# Nanobody substitutions against pyruvate synthase subunit PorC

The target is pyruvate synthase subunit PorC from Eubacteriales, possibly a single domain: MEKQFVFAGFGGQGILTTGLIIAHIGAMQDKEVTWIPSYGAEMRGGTANCTVKISDDLIGSPFVKKIDILIAMNQPSIDKFLPQMSDDGLILVNSSIIKKVPQKGNIKVVEIPAAEVCEKISYARGTNICIIGALAACTDLFDKECYEEGIRHYFAKKPQFHENNLAAFWAGYEYVAKG

The starting nanobody, numbered sequentially along its chain: EVQLVESGGGLVQPGGSLRLSCAASGFTFSKYPMYWVRQAPGKGLEWVATISKSGTKTYYVDSVKGRFTISRDNAKKSLYLQMNSLRAEDTAVYYCARFLHVRVDEDYEGRPYIYRGQGTLVTVSS

Predicted complex (target, then binder):
């Protein structure tokens, strides 16, 4: 099994870090993982995306051909990457920012108002972790405890954020799981 | 410091053969899958071939299957690409590459996502 992710949005939204955390979780589950950042020439103002592949087997090409899961933090990212999605793909959108997602085929759309969710737990800075929680709830990639372990491990040198990061993760997870 | 040095390129006629070599240093070569990628004039980077850490699994882009063979010698920290039945569309600068391979307990901040050498030019022309 190989899964191809694209994380995309504006610079400063933690897009590259969010993808790297997912890659780290995959590596902790003993998967083959690649992470490749990119900046879109067509997007101005410090736009960013990254590609993550997670596989049970050696990853042949590190470049994405068909996207299984798109994590989108702005409208231009949806417009750019939707045509590259597999027919049964998943779009996870931050609905605090994105108001309109076009329907296409069998692609599933999951929305998470990450800013509002994080504000309710008094951790506005946790939106990217909240989105990881939403991802955990709407996929069957790893058990939810694996994400919790991976987040804790990724931020091991910043233990002062552990409680808030885990709260953000579970808030995003529960938002999607109860919806 | 990670260093990758490609060699073995040159001018060859269609149907000919070349063997590319890559000398690696500055990392534990045997712990990483390795890649050949190429860049044709005026085009972006294209993946060509991948080889597992042990050398037992290989993958190729469809356009080179049956013509190219990737191999490695972990004792010599070397990567190879045997190119047979060369065609004009194989003309490119070829790079030996290691991509950022995510590992538990690694520091990822500030690391480049791709390590490659200067490349070696392969020209296939009559």
């Amino acid at each position: 099994m190989e899964k191809q992710f694209v994380f995309a949005g504006f610079g400063g939204q933690g897009i590259l870090t969010t993808g790297l955390i997912i890659a780290h979780i995959g590596a902790m589950q003993d998967k083959e993982v690649t992470w490749i950042p990119s900046y879109g020439a067509e997007m101005r103002g410090g736009t960013a995306n990254c590609t993550v592949k997670i596989s049970d087997d050696l990853i042949g090409s590190p470049f994405v051909k068909k996207i299984d899961i798109l994590i989108a933090m702005n409208q231009p990212s949806i417009d750019k990457f939707l045509p590259q999605m597999s027919d049964d793909g998943l779009i996870l959108v931050n609905s605090s920012i994105i108001k309109k997602v076009p329907q296409k085929g069998n692609i599933k759309v999951v929305e998470i108002p990450a800013a509002e969710v994080c504000e309710k737990i008094s951790y506005a800075r946790g939106t990217n972790i909240c989105i990881i929680g939403a991802l955990a709830a709407c996929t069957d990639l790893f058990d939810k405890e694996c994400y919790e372990e991976g987040i804790r491990h990724y931020f091991a040198k910043k233990p002062q954020f552990h409680e808030n990061n885990l709260a953000a993760f579970w808030a995003g997870y529960e938002y999607v799981a109860k919806g | 410091e990670v260093q990758l040095v490609e060699s073995g390129g040159g001018l060859v006629q269609p149907g000919g053969s070349l063997r590319l070599s890559c000398a690696a240093s500055g990392f534990t070569f045997s712990k990483y899958p390795m890649y050949w990628v190429r860049q044709a004039p005026g085009k972006g980077l294209e993946w060509v071939a991948t080889i597992s850490k042990s050398g037992t699994k290989t993958y190729y882009v469809d356009s080179v299957k049956g013509r190219f063979t990737i191999s490695r010698d972990n004792a010599k920290k070397s990567l190879y690409l045997q190119m047979n039945s060369l065609r004009a569309e194989d003309t490119a600068v070829y790079y030996c590459a290691r991509f950022l391979h995510v590992r538990v307990d690694e520091d990822y901040e500030g690391r480049p996502y791709i390590y490659r050498g200067q490349g070696t030019l392969v020209t296939v022309s009559s």

All structures and outcomes here are computed predictions, with nothing measured in a laboratory.

## Candidate 1

Is the nanobody a worse binder after F to Y at position 99, R to Y at 103, D to G at 105 and Y to H at 113?

Yes, it is predicted to bind far worse, so the starting sequence remains the working design. Originally, binder F99 rests against target I36 and P62, and binder Y113 against target I36 and P37, while positions 103 and 105 only graze the surface. More polar rings may suit that hydrophobic patch poorly, but the candidate cannot be placed reliably.

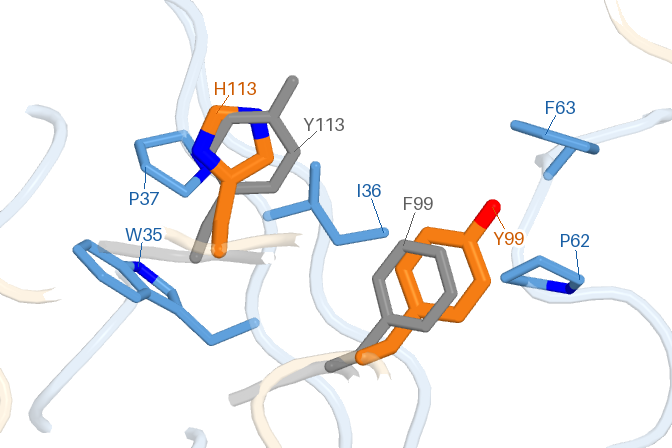
Y to H at position 113 and F to Y at 99 near target I36, P37 and P62, with old side chains gray, new ones orange and target residues blue. Throughout, dashed lines are the polar contacts of just the one model drawn; a bond that most other predictions lack is treated as absent in the text.

## Candidate 2

With V to P at position 104 and P to S at 112, is the nanobody expected to keep, gain or lose binding?

It is expected to keep it, and the working design stands. Binder P104 retains valine's contacts with target A27 and M28 but loses H153, while position 112 makes no lasting contact. A new backbone hydrogen bond between binder V102 and target V33 may offset the loss.

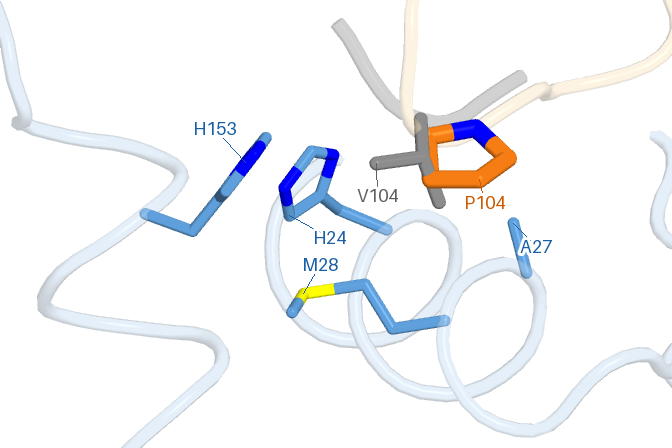
V to P at position 104 near target A27, M28 and H153.

## Candidate 3

Do Y to Q at position 35 and Y to F at 108 make the nanobody stickier?

No, it is modelled as less sticky, and both are dropped. Binder Y35 hydrogen-bonds to the target's I59 backbone and leans on its P62; the shorter glutamine does neither, a plausible cost. Binder F108 touches target H24 and Y154 but loses L20 and, lacking a hydroxyl, the hydrogen bond to H24.

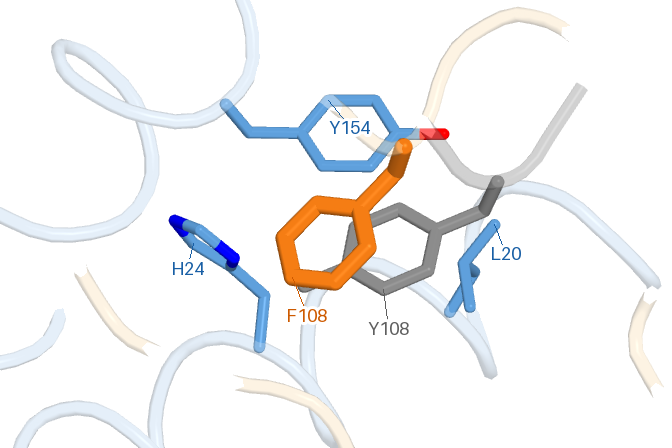
Y to F at position 108 near target L20, H24 and Y154.

## Candidate 4

Do V to P at position 104 and I to E at 114 give a better, worse or equivalent binder?

The prediction is a worse binder, so neither is kept. Binder P104 now holds only target M28, giving up A27 and H153. Position 114 has no stable target contact before or after, so any effect of its new charge is probably indirect.

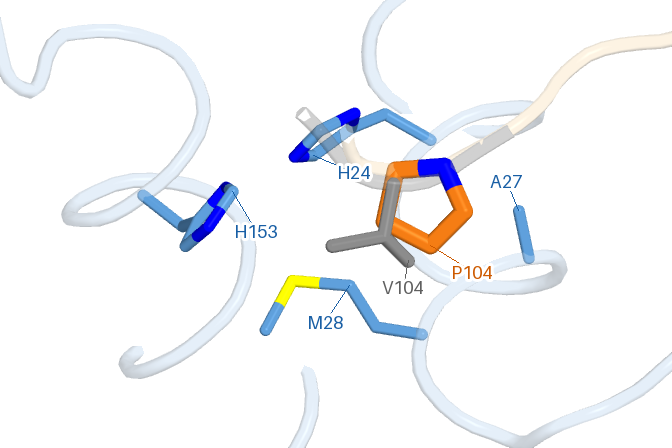
V to P at position 104 near target A27, M28 and H153.

## Candidate 5

Compared with the working design, does binding improve with V to P at position 104 and Y to V at 108?

Yes, predicted binding improves, and this becomes the working design. Binder V108 gives up target H24 and Y154 but keeps L20 and gains W35, greasy partners suited to valine. Binder P104 sits against target A27 and M28. Binder H101 gains target T34 and binder V102 bonds backbone to backbone with target V33, although binder L100 eases away from target W35. The CDR3 loop may be seated better overall.

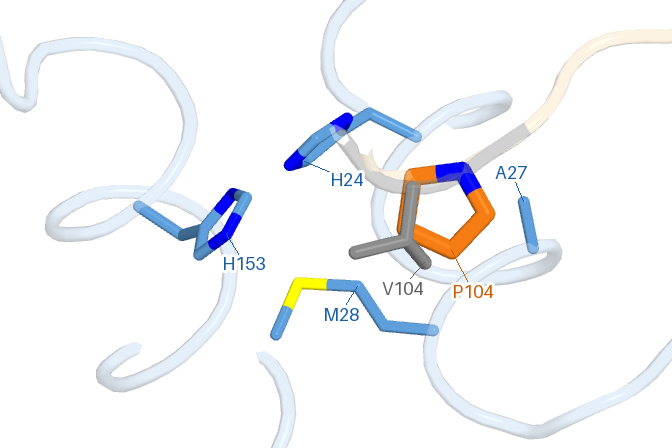
V to P at position 104 near target A27, M28 and H153.

## Candidate 6

Do L to K at position 100 and P to K at 104 leave the target bound more firmly?

No, far less firmly in the prediction, and both are discarded. Binder L100 skims target V33, T34 and W35, and binder P104 covers target A27 and M28. The lysine version has no dependable placement, but charges may be unwelcome on these largely nonpolar surfaces.

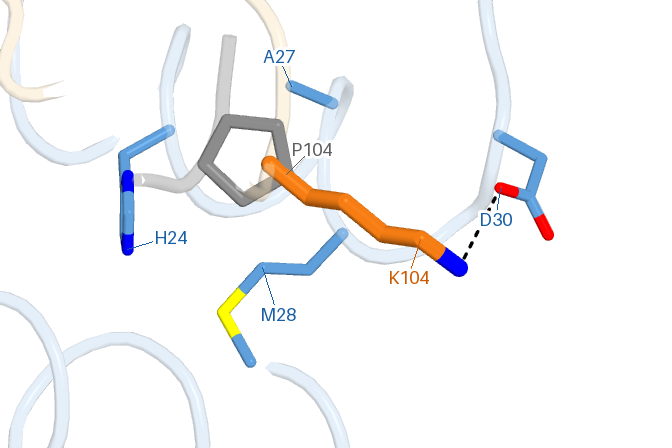
P to K at position 104 near target A27, M28 and D30.

## Candidate 7

Is the nanobody a worse binder after R to K at position 103 and R to V at 111?

No, it is predicted to bind better, and both carry forward. Binder R103 brushes target H24 and A27, whereas lysine brushes only A27. Position 111 makes no lasting contact either way, so the contacts do not explain the gain.

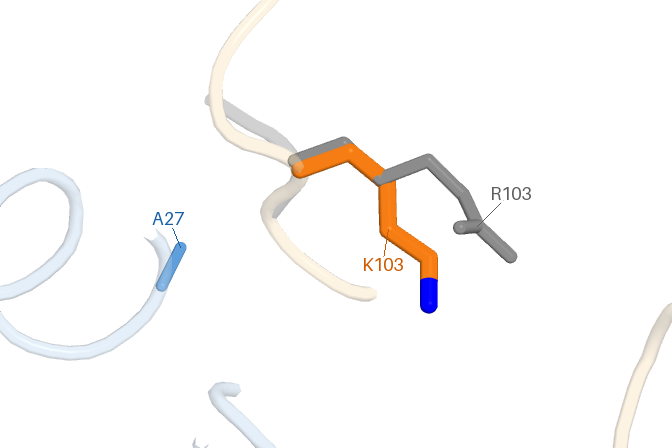
R to K at position 103 near target A27.

## Candidate 8

With T to Q at position 50 and V to E at 102, is binding likely to be kept, gained or lost?

A large loss is expected, and neither is kept. Binder T50 lies against target L58 and G60, and binder V102 against target A23 and V33. No trustworthy arrangement emerges for the candidate. Glutamine may crowd the first site, and glutamate may bury a charge in the second.

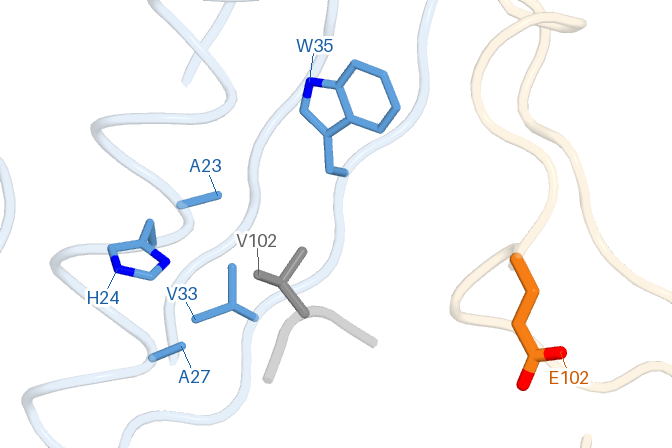
V to E at position 102, overlaid on the earlier design's pose, near target A23, V33 and W35.

## Candidate 9

Do Y to H at position 32, T to A at 50, K to R at 103 and D to P at 107 make the nanobody stickier?

Yes, it is modelled as stickier, and all four enter the working design. Binder A50 stays against target L58 and G60, without threonine's hydrogen bond. The restored binder R103 now forms a salt bridge with target E32, while binder S52 and K57 reach target L58 and D57, respectively. Binder positions 32 and 107 make no stable contact. The added contacts may explain the gain, but no substitution can be credited alone.

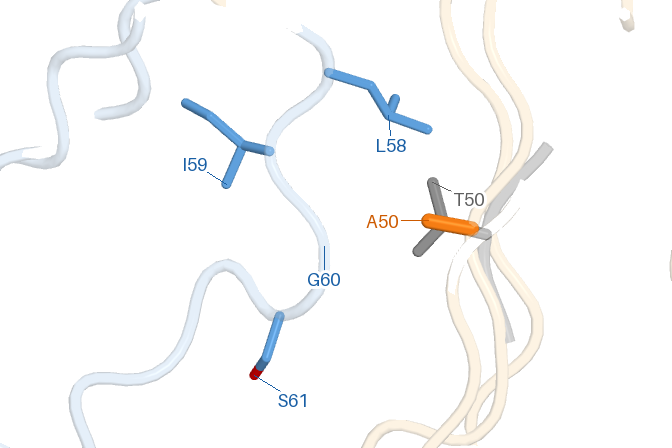
T to A at position 50 near target L58 and G60.

## Candidate 10

Do P to N at position 33 and Y to V at 35 give a better, worse or equivalent binder?

The computed result is a far worse binder, and both are dropped. Binder N33 keeps proline's contact with target L58, but binder V35 loses the hold on target I59 and P62. Binder R103 also loses its salt bridge. As with glutamine earlier, the loss suggests that position 35 needs tyrosine's reach.

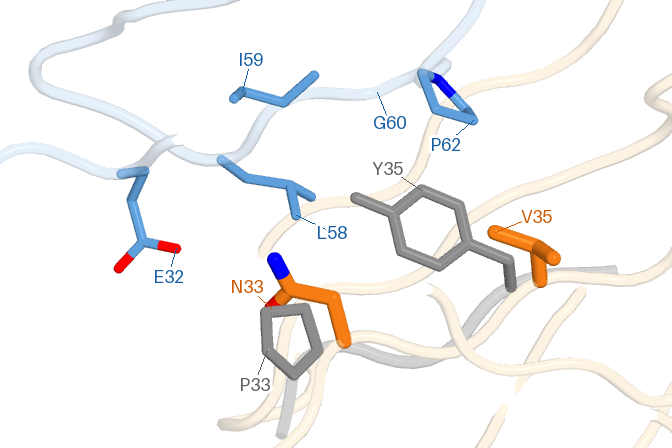
Y to V at position 35 and P to N at 33 near target L58, I59 and P62.

## Candidate 11

Does binding improve with Y to R at position 59, R to H at 103, D to S at 105 and V to G at 108?

No, predicted binding declines sharply, and the working design stands. Binder R59 keeps target L58 and G60, even adding a hydrogen bond to the L58 backbone, and position 105 remains peripheral. However, binder H103 loses the salt bridge to target E32, and binder G108 has no side chain to cover target L20 and W35. Binder P33, Y35 and W47 also shed contacts, so the losses probably outweigh the new bond.

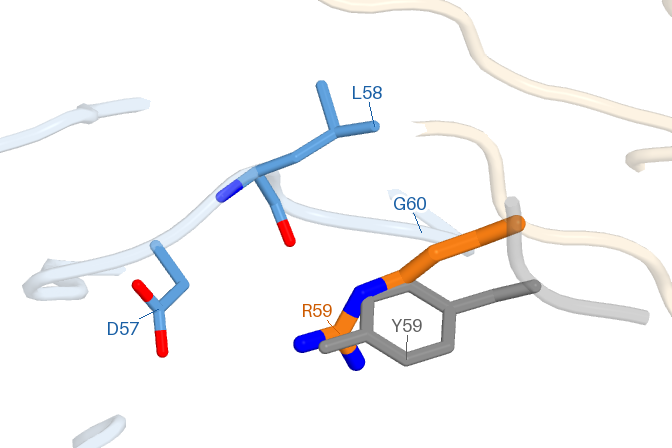
Y to R at position 59 near target D57, L58 and G60.

## Candidate 12

Do R to N at position 103 and Y to L at 113 leave the target held more firmly?

No, the modelled hold is far weaker, and neither is kept. Neutral asparagine cannot reproduce binder R103's salt bridge with target E32, and leucine may not replace binder Y113's broad ring across target I36, P37 and Y39. The candidate's placement is too uncertain to show its contacts.

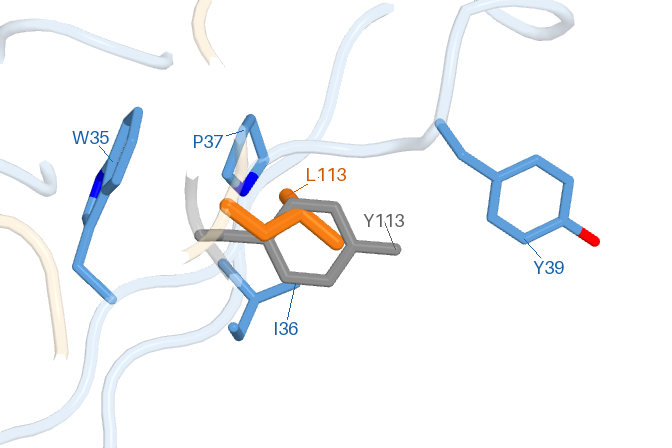
Y to L at position 113 near target I36, P37 and Y39.

## Candidate 13

Is the nanobody a worse binder after K to L at position 57 and F to R at 99?

Yes, it is predicted to bind far worse, and both are discarded. Leucine removes the charge that pairs binder K57 with target D57. Arginine brings a charge where binder F99 nestles against hydrophobic target I36, P62 and F63. Either could hurt, though no reliable complex emerges.

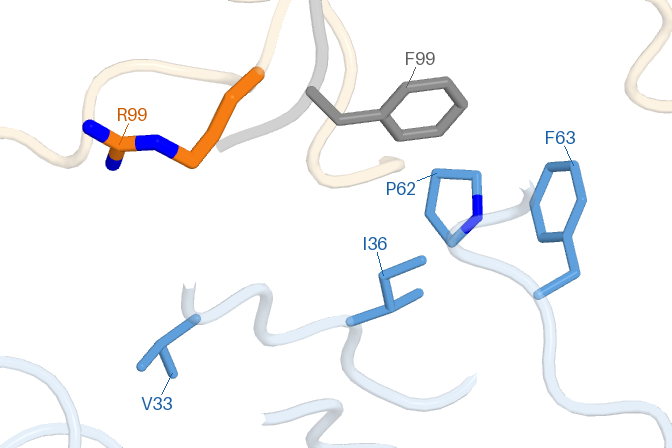
F to R at position 99, overlaid on the earlier design's pose, near target I36, P62 and F63.

## Candidate 14

With A to T at position 50 and V to I at 108, should the nanobody keep, gain or lose binding?

It is expected to lose some, so neither carries forward. Binder T50 regains its hydrogen bond to the target's G60 backbone, but binder S52 and K57 let go of target L58 and D57. Binder I108 keeps target L20 and loses W35. The extra bulk may shift the fit at either site.

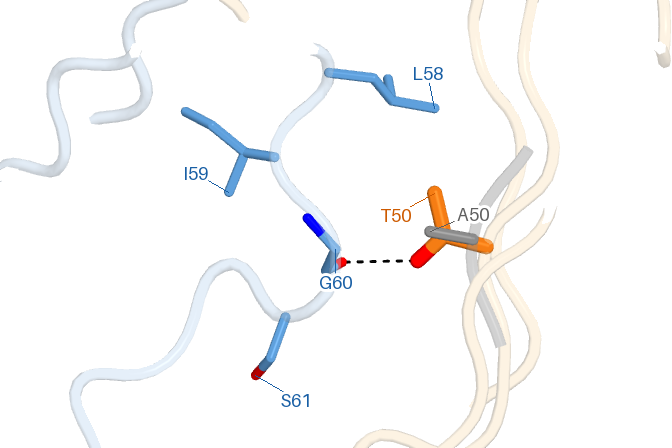
A to T at position 50 near target L58 and G60.

## Candidate 15

Do H to Q at position 101 and V to I at 102 make the nanobody stickier?

No, it is computed to be less sticky, and the working design stands. Binder Q101 only skims target T34, where histidine sits snugly. Binder I102 keeps valine's contacts and adds target W35, but binder V108 loses that same residue and binder R103 loses its salt bridge. A subtle loop rearrangement may be responsible.

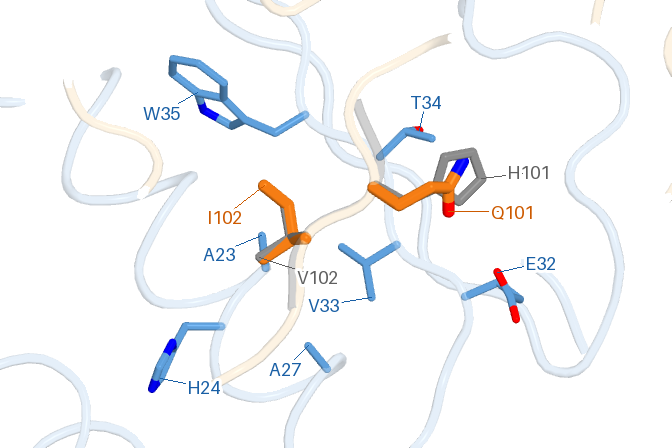
V to I at position 102 and H to Q at 101 near target A23, V33, T34 and W35.

## What the predictions favor

The best design is candidate 9, predicted to bind far better than the start, with a confidently modelled interface: EVQLVESGGGLVQPGGSLRLSCAASGFTFSKHPMYWVRQAPGKGLEWVAAISKSGTKTYYVDSVKGRFTISRDNAKKSLYLQMNSLRAEDTAVYYCARFLHVRPDEPVEGVPYIYRGQGTLVTVSS

It carries Y to H at position 32, T to A at 50, V to P at 104, D to P at 107, Y to V at 108 and R to V at 111.

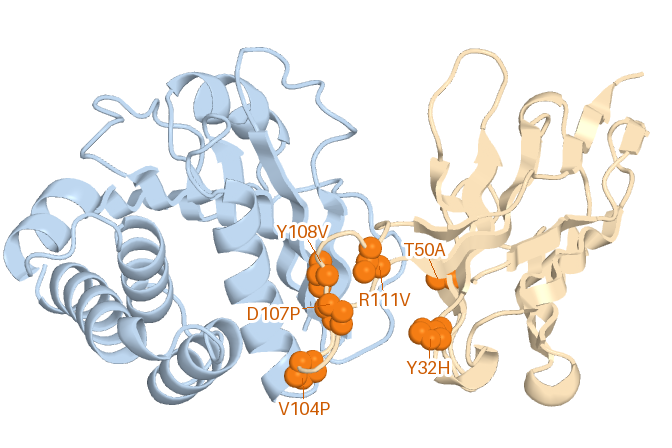
The final complex, with the target pale blue, the binder pale orange and side chains that differ from the start as orange spheres.

Along the target's D57 to F63 loop, the predictions favor aromatic binder residues Y35, W47 and Y59, a small A50 and a positive K57, supported by P33 and S52. The rings of binder F99 and Y113 cover the hydrophobic patch around target I36.

Against the target's neighboring helix and strand, they favor compact nonpolar binder residues V102, P104 and V108, with H101 meeting target T34 and R103 pairing with target E32.

They disfavor charges at binder positions 99, 100, 102 and 104, shorter side chains at 35 and 113, and glycine at 108. An added hydrogen bond does not guarantee a predicted gain. Because every candidate combines substitutions, these single-position preferences remain inferences.